Designing a minibinder against a Fusobacterium head decoration protein

Target, the head decoration protein (possibly a single domain of it): MSKVIKPDNLIIDTGIGLVKKGVKLAAGTYKRGTAIGFVTDTYKMIGEETFTVDTLEGILAEDITVTNDEIAIIYLTGQFNLSEIIVKSGTQAKDLIPHGRKLGIFLF

Starting minibinder: GLIEYTELLLDKNGKIKLVDFYDKNLRIVQSHSIPSDVDQSEDDEFILEWELNGKPVRATVNKKTIKQDIDGVVYTFTEDKDTGRMIPQ

Folding the sequences together gives this model.
Amino acid sequence: MSKVIKPDNLIIDTGIGLVKKGVKLAAGTYKRGTAIGFVTDTYKMIGEETFTVDTLEGILAEDITVTNDEIAIIYLTGQFNLSEIIVKSGTQAKDLIPHGRKLGIFLF
Amino acid sequence: GLIEYTELLLDKNGKIKLVDFYDKNLRIVQSHSIPSDVDQSEDDEFILEWELNGKPVRATVNKKTIKQDIDGVVYTFTEDKDTGRMIPQ
Repeated sequence: MSKVIKPDNLIIDTGIGLVKKGVKLAAGTYKRGTAIGFVTDTYKMIGEETFTVDTLEGILAEDITVTNDEIAIIYLTGQFNLSEIIVKSGTQAKDLIPHGRKLGIFLF
Repeated sequence: GLIEYTELLLDKNGKIKLVDFYDKNLRIVQSHSIPSDVDQSEDDEFILEWELNGKPVRATVNKKTIKQDIDGVVYTFTEDKDTGRMIPQ
């Protein structure tokens, strides 16, 4: 029997565009909807050391475990449901809002 | 119709992780994440359901074909070996 899959709640709308990029994440296990920061030459989860909300670069599009050189897809631009955004414990996803707006990452 | 291309992202084991549907303007009009626990054995299909302009859309997906039913009209997409995209028949 075929499994039926409906859209999750991460993407609100595609009317302004949904732009993707492949990046190498720091090693770890990540879930779709994780906010990704960029510091120096590294992409990592927002809320990790030095990866403060102002380093926001994208929203992870896929579940992935990175051990070495795996390429992960992040959304650079889009409209996303804030309640579905994942940051490290101790950081609040709502604090991404003003930074995302400047990048074309809209969180509602 | 409204969907011109479909793009599949595969993991290292060849399982589908994302299915992105593009319009004629190369804009993503729908994106589906495929949970890792979905069984994608060789003979299995899975079904994507959403709405497009208030109308139900149902796509039956495997690695070789996508059949989209949009308002009762069925469109078939297969892999273009030159681009890797799923293009209409």

All structures here are predicted, and every effect on binding is computed from them rather than measured.

1. The first step is Lys17→Arg + Phe46→Tyr. Binder Lys17 forms a salt bridge with target Glu62 and hydrogen-bonds to the target's Asp63 backbone, while Phe46 lies against target Ile5. Under these mutations, predicted affinity moves upward, and the variant becomes the baseline, the design that subsequent steps modify. Arg17 keeps the salt bridge but bonds to the backbone of target Ile71 instead, and Tyr46 covers target Lys3 as well as Ile5. Either added reach could explain the gain.

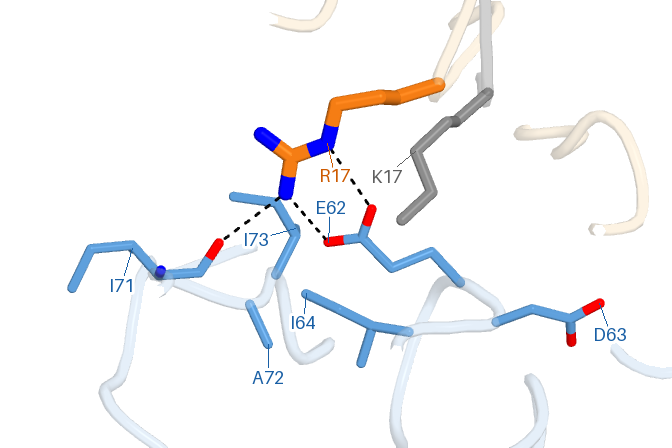
Lys17→Arg near target Glu62, Asp63 and Ile71, with the old side chain gray, the new one orange and target residues blue. Dashes in these pictures mark polar contacts in a single prediction; only those that persist from model to model count as bonds in the text.

2. Leu9→Arg + Tyr46→Val + Leu48→His alters side chains resting on target Ile73, Lys3 and Ile5. The variant is predicted to bind far more weakly than the baseline. Arg9 takes over target Glu62 and Ile71 from binder Arg17, Val46 loses target Lys3, and His48 sets a polar ring against Ile5. The arginines seem to compete for one site.

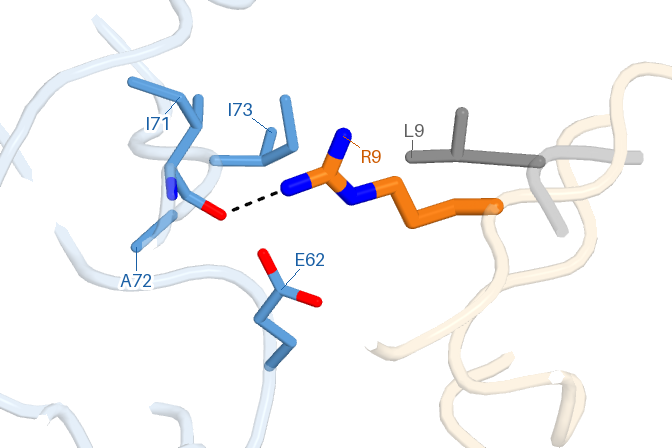
Leu9→Arg near target Glu62, Ile71 and Ile73.

3. In Val29→Ile + Asp39→Glu, the valine grazes target Asp13 and the aspartate's backbone bonds to target Lys3. Evaluated computationally, the pair neither helps nor hurts binding, and the baseline stands. Ile29 remains peripheral and Glu39 keeps the backbone bond, so these conservative changes probably offer little new.

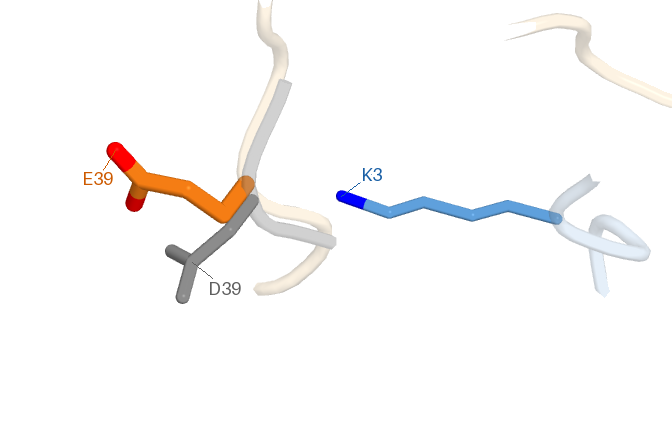
Asp39→Glu beside target Lys3.

4. Glu45→Gln + Ile47→Leu changes the binder's fourth strand, whose backbone pairs with target Met1, Lys3 and Ile5. Modelled affinity moves downward. The pairing survives, as does packing on target Val4, so the contacts explain little. Isoleucine's β-branched side chain may suit a strand better than leucine.

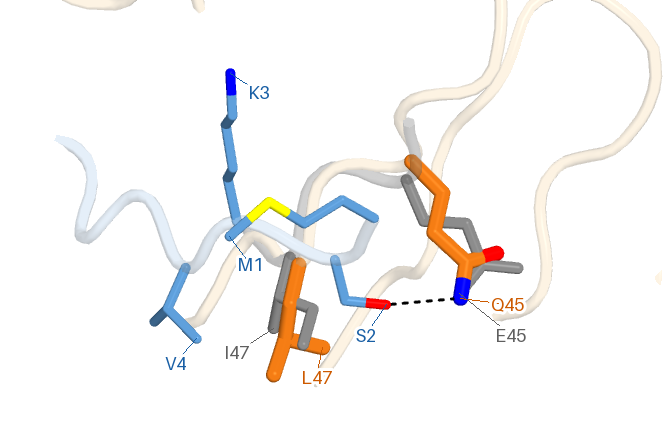
Glu45→Gln + Ile47→Leu along target Met1 to Val4.

5. Next comes Pro35→Ala + Ser36→Asp + Leu52→Val. Pro35 rests on target Ile5, Ser36 hydrogen-bonds to target Asp63, and Leu52 skims target Asp13. Much weaker binding is expected. Asp36 gains a salt bridge with target Lys31 but brings negative charge beside Asp63, and Ala35 leaves Ile5. Repulsion and lost packing plausibly outweigh the new bridge.

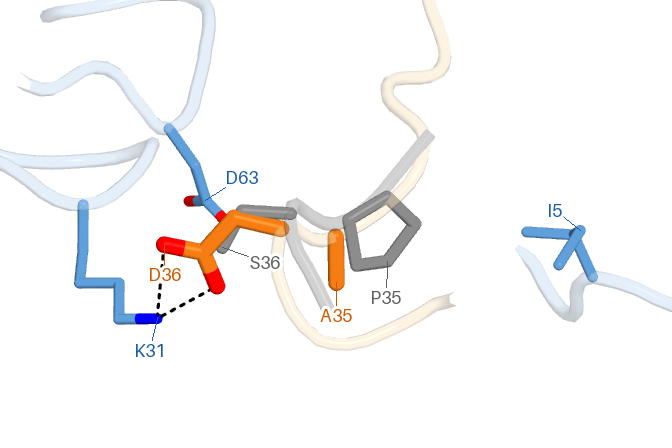
Ser36→Asp + Pro35→Ala near target Ile5, Lys31 and Asp63.

6. In Gln30→Ile + Ser31→Asn + Ile34→Val, Gln30 brushes target Ile11, Ser31 bonds to target Arg32 and Tyr75, and Ile34 touches target Ile5. The combination badly hurts predicted binding, leaving no reliable placement on the target. The small serine may fit where asparagine cannot, although its role is not isolated.

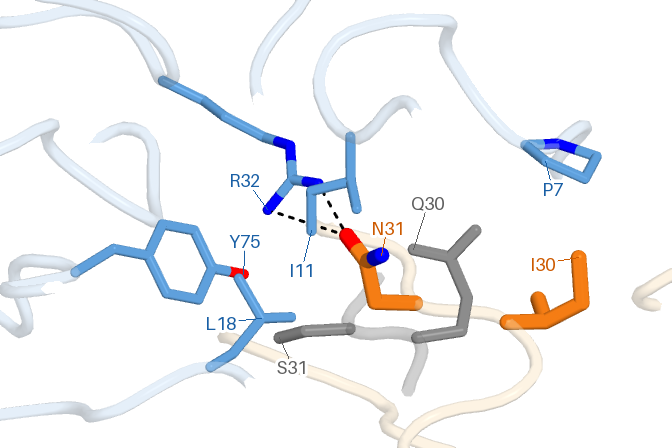
Ser31→Asn + Gln30→Ile near target Ile11, Arg32 and Tyr75.

7. Val29→Ile + His32→Lys + Asp39→Glu combines the mutations of step 3 with replacement of a histidine that only grazes target Arg32. Predicted affinity moves upward, and all three enter the baseline. Lys32 lies against target Asp8 and bonds to its backbone, despite the like charge of target Arg32 nearby, and binder Gln30 now bonds to target Ile11. Because the other two mutations were neutral together, the lysine probably makes the difference.

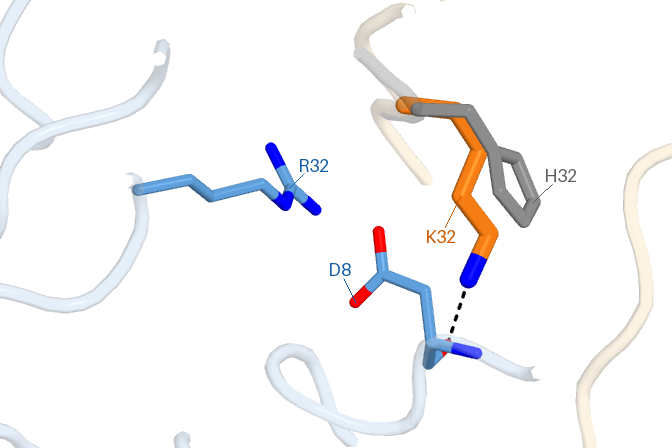
His32→Lys near target Asp8 and Arg32.

8. Lys32→Arg + Tyr46→Gln + Ile47→Trp replaces residues touching target Asp8, Lys3, Val4 and Ile5. This variant is expected to bind far more weakly, and its position on the target is uncertain. Losing an aromatic ring and inserting a bulky neighbour could disturb the strand pairing, but the arginine may also contribute.

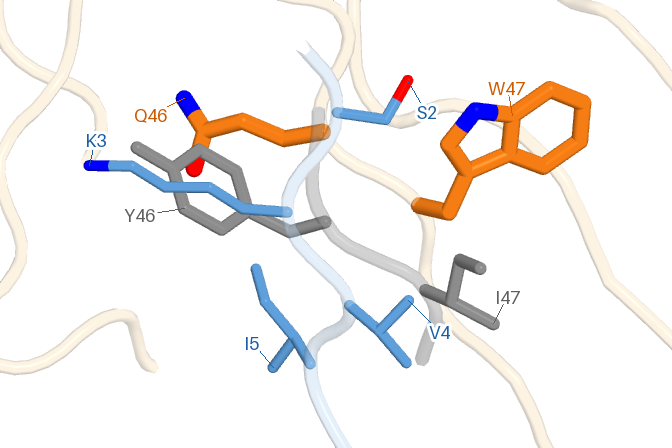
Ile47→Trp + Tyr46→Gln along target Ser2 to Ile5.

9. In Glu45→Thr + Glu51→Met, Glu45 engages target Met1, Ser2 and Lys3, while the Glu51 backbone bonds to target Asn9. The pair greatly hurts computed binding. Thr45 retains only its pairing with Lys3, and Met51 has no lasting contact, suggesting that the paired strand frays at both ends.

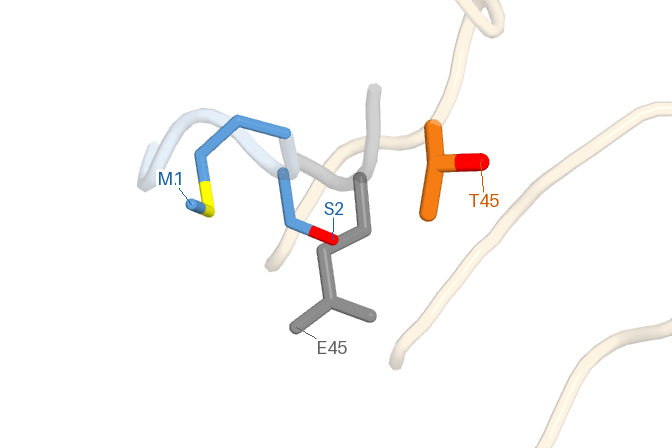
Glu45→Thr beside target Met1 and Ser2.

10. Lys32→His + Ser36→Asp + Leu48→Val alters contacts with target Asp8, Asp63 and Ile5, respectively. Modelled affinity drops sharply. Val48 still meets Ile5, but His32 gives up Asp8 and Asp36 loses the hydrogen bonds to Asp63. These polar losses are the likeliest cause, consistent with steps 5 and 7.

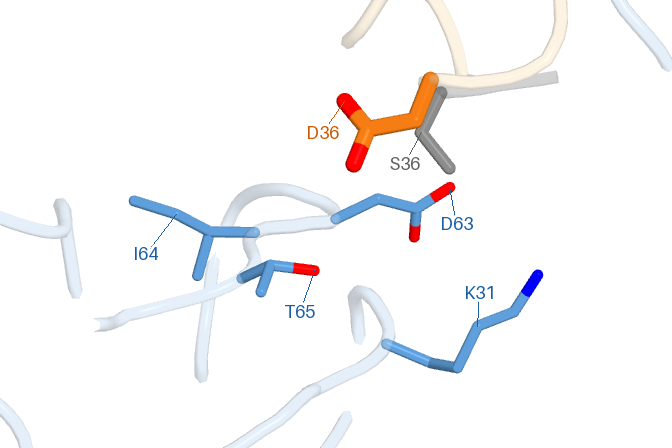
Ser36→Asp near target Lys31 and Asp63.

11. In Ile29→Arg + Tyr46→Asn + Glu49→Arg, Ile29 is peripheral, Tyr46 covers target Lys3 and Ile5, and Glu49 meets target Pro7 and Asp8. Far weaker binding is expected, with no dependable bound arrangement. Asparagine offers little hydrophobic surface and is a poor strand former, though the added positive charges could matter too.

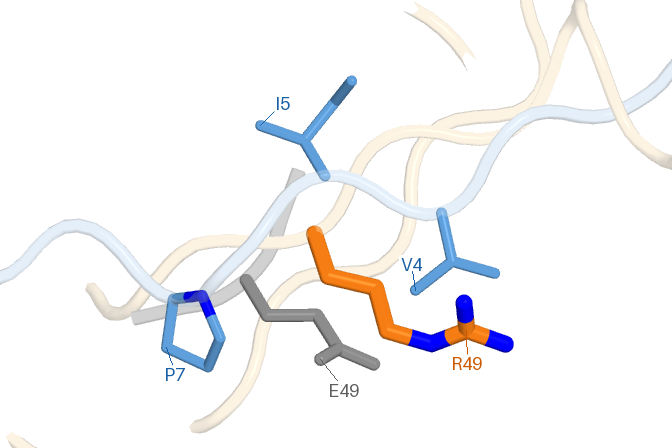
Glu49→Arg near target Val4, Ile5 and Pro7, with the variant overlaid on the earlier design's pose.

12. Ser36→Lys + Glu45→Asn + Trp50→Asn replaces the partners of target Asp63 and Ser2, along with a tryptophan skimming target Asp8, Asn9 and Asp13. The set hurts predicted binding. Lys36 bonds to target Thr65 instead of Asp63, Asn45 loses the hydrogen bond to Ser2, and Asn50 makes no stable contact. Opposite charge alone apparently does not secure Asp63.

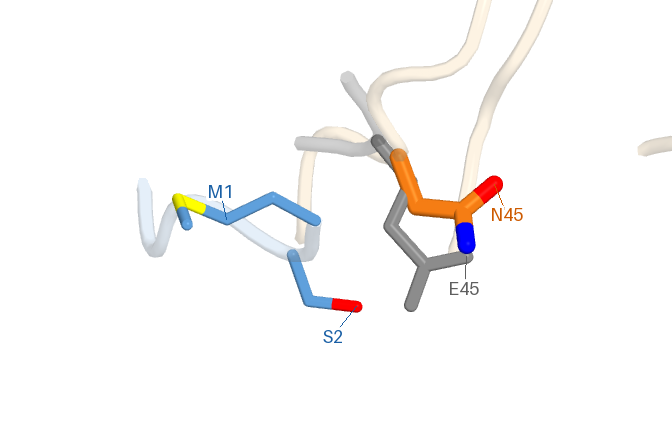
Glu45→Asn beside target Met1 and Ser2.

13. In Arg17→Tyr + Arg27→Glu, Arg17 holds target Glu62 and Ile71, while Arg27 lightly touches target Gly15 and Gly17. Computed affinity falls steeply, and the model cannot place the binder with confidence. Tyrosine cannot form the Glu62 salt bridge, a plausible cause alongside the charge reversal at position 27.

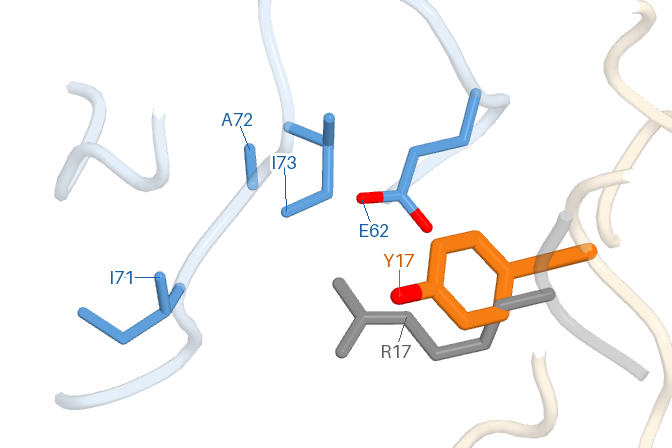
Arg17→Tyr near target Glu62 and Ile71, with the variant superposed on the earlier design's pose.

14. Arg17→Tyr + Ile29→Met + Glu39→Asp changes the same arginine, the peripheral isoleucine and the residue whose backbone bonds to target Lys3. The variant is predicted to bind far more weakly, again without a trustworthy pose. Tyr17 is the common factor with step 13, and Asp39 was tolerated earlier, so suspicion falls on the lost arginine.

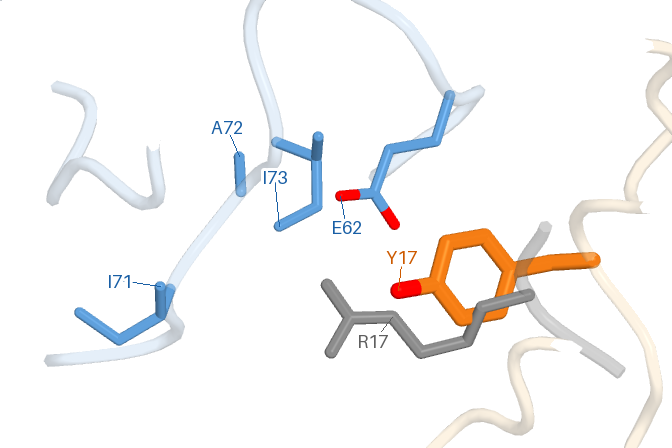
Arg17→Tyr beside target Glu62, Ile71 and Ile73.

15. In Ile28→Val + Lys32→Ala, Ile28 pairs with the backbone of target Leu18 and packs against Leu18 and Lys20, while Lys32 holds target Asp8. These mutations greatly hurt modelled binding, and the binder shifts. Val28 keeps only its packing on Leu18, and Ala32 touches target Pro7 instead of Asp8. The shorter side chains probably fail to hold the binder in position.

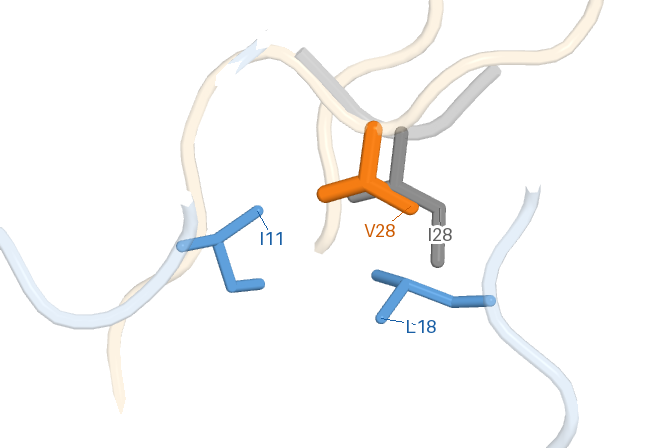
Ile28→Val near target Ile11 and Leu18, with the old binder overlaid on the new pose.

16. In Ser33→Phe + Trp50→Phe, the serine bonds to the backbone of target Ala61 and touches target Glu62, while the tryptophan makes only glancing contacts. Predicted affinity moves far downward. Phe33 trades that bond for packing among target Asp8, Arg32 and Asp63, charged surroundings that likely suit a hydrophobic ring poorly. Phe50 makes no lasting contact and may share responsibility.

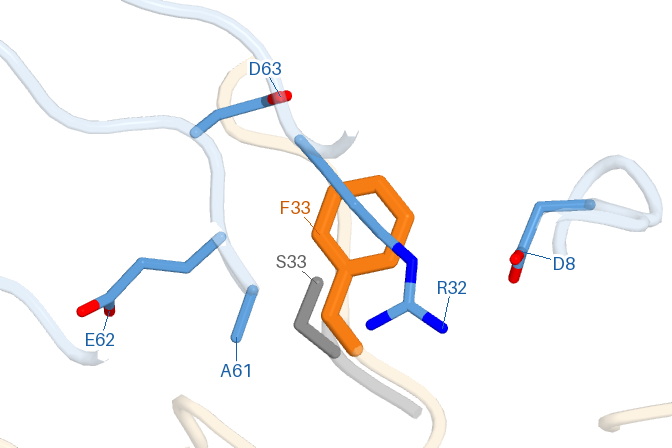
Ser33→Phe among target Asp8, Arg32, Ala61, Glu62 and Asp63.

17. Leu26→Asp + Ser41→Asp + Asn62→Thr changes three binder loop residues with no persistent target contact. The variant is predicted to bind more strongly, and it becomes the baseline. Asp41 forms a salt bridge with target Lys3, while Asp26 and Thr62 still make no regular contact. The bridge is the natural explanation, although it is not tested alone.

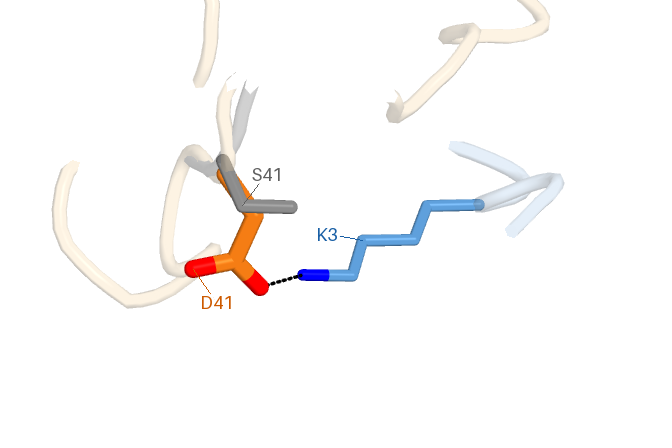
Ser41→Asp beside target Lys3.

The best design carries the mutations of steps 1, 7 and 17 and is predicted to bind far better than the starting one: GLIEYTELLLDKNGKIRLVDFYDKNDRIIQSKSIPSDVEQDEDDEYILEWELNGKPVRATVTKKTIKQDIDGVVYTFTEDKDTGRMIPQ

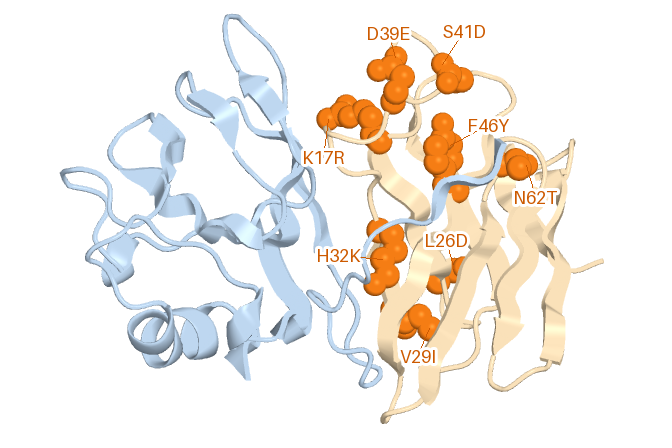
The final complex, with the target pale blue, the binder pale orange and side chains that differ from the start as orange spheres.

The predictions favor a binder that lays a strand along the target's N-terminal segment, using the backbone of positions 45 to 51. Tyr46 and Leu48, helped by Pro35 and Val38, supply hydrophobic cover for target Ile5, and Ile47 packs on target Val4. Glu45 bonds to target Ser2, while acidic side chains at 41 and 44 complement target Lys3.

Elsewhere, the models favor arginine at 17 for target Glu62 and Ile71, lysine at 32 for target Asp8, and small serines at 31, 33 and 36 for target Tyr75, Ala61 and Asp63. Binder Leu9 and Leu18 cover target Ile73, and Ile28 rests on target Leu18 and Lys20.

The predictions argue against removing Arg17 or adding a competing arginine, placing charge at 36 or bulk at 33, and shrinking residues 28, 32, 45 or 46. Because these mutations were all made in combination, each preference remains an inference.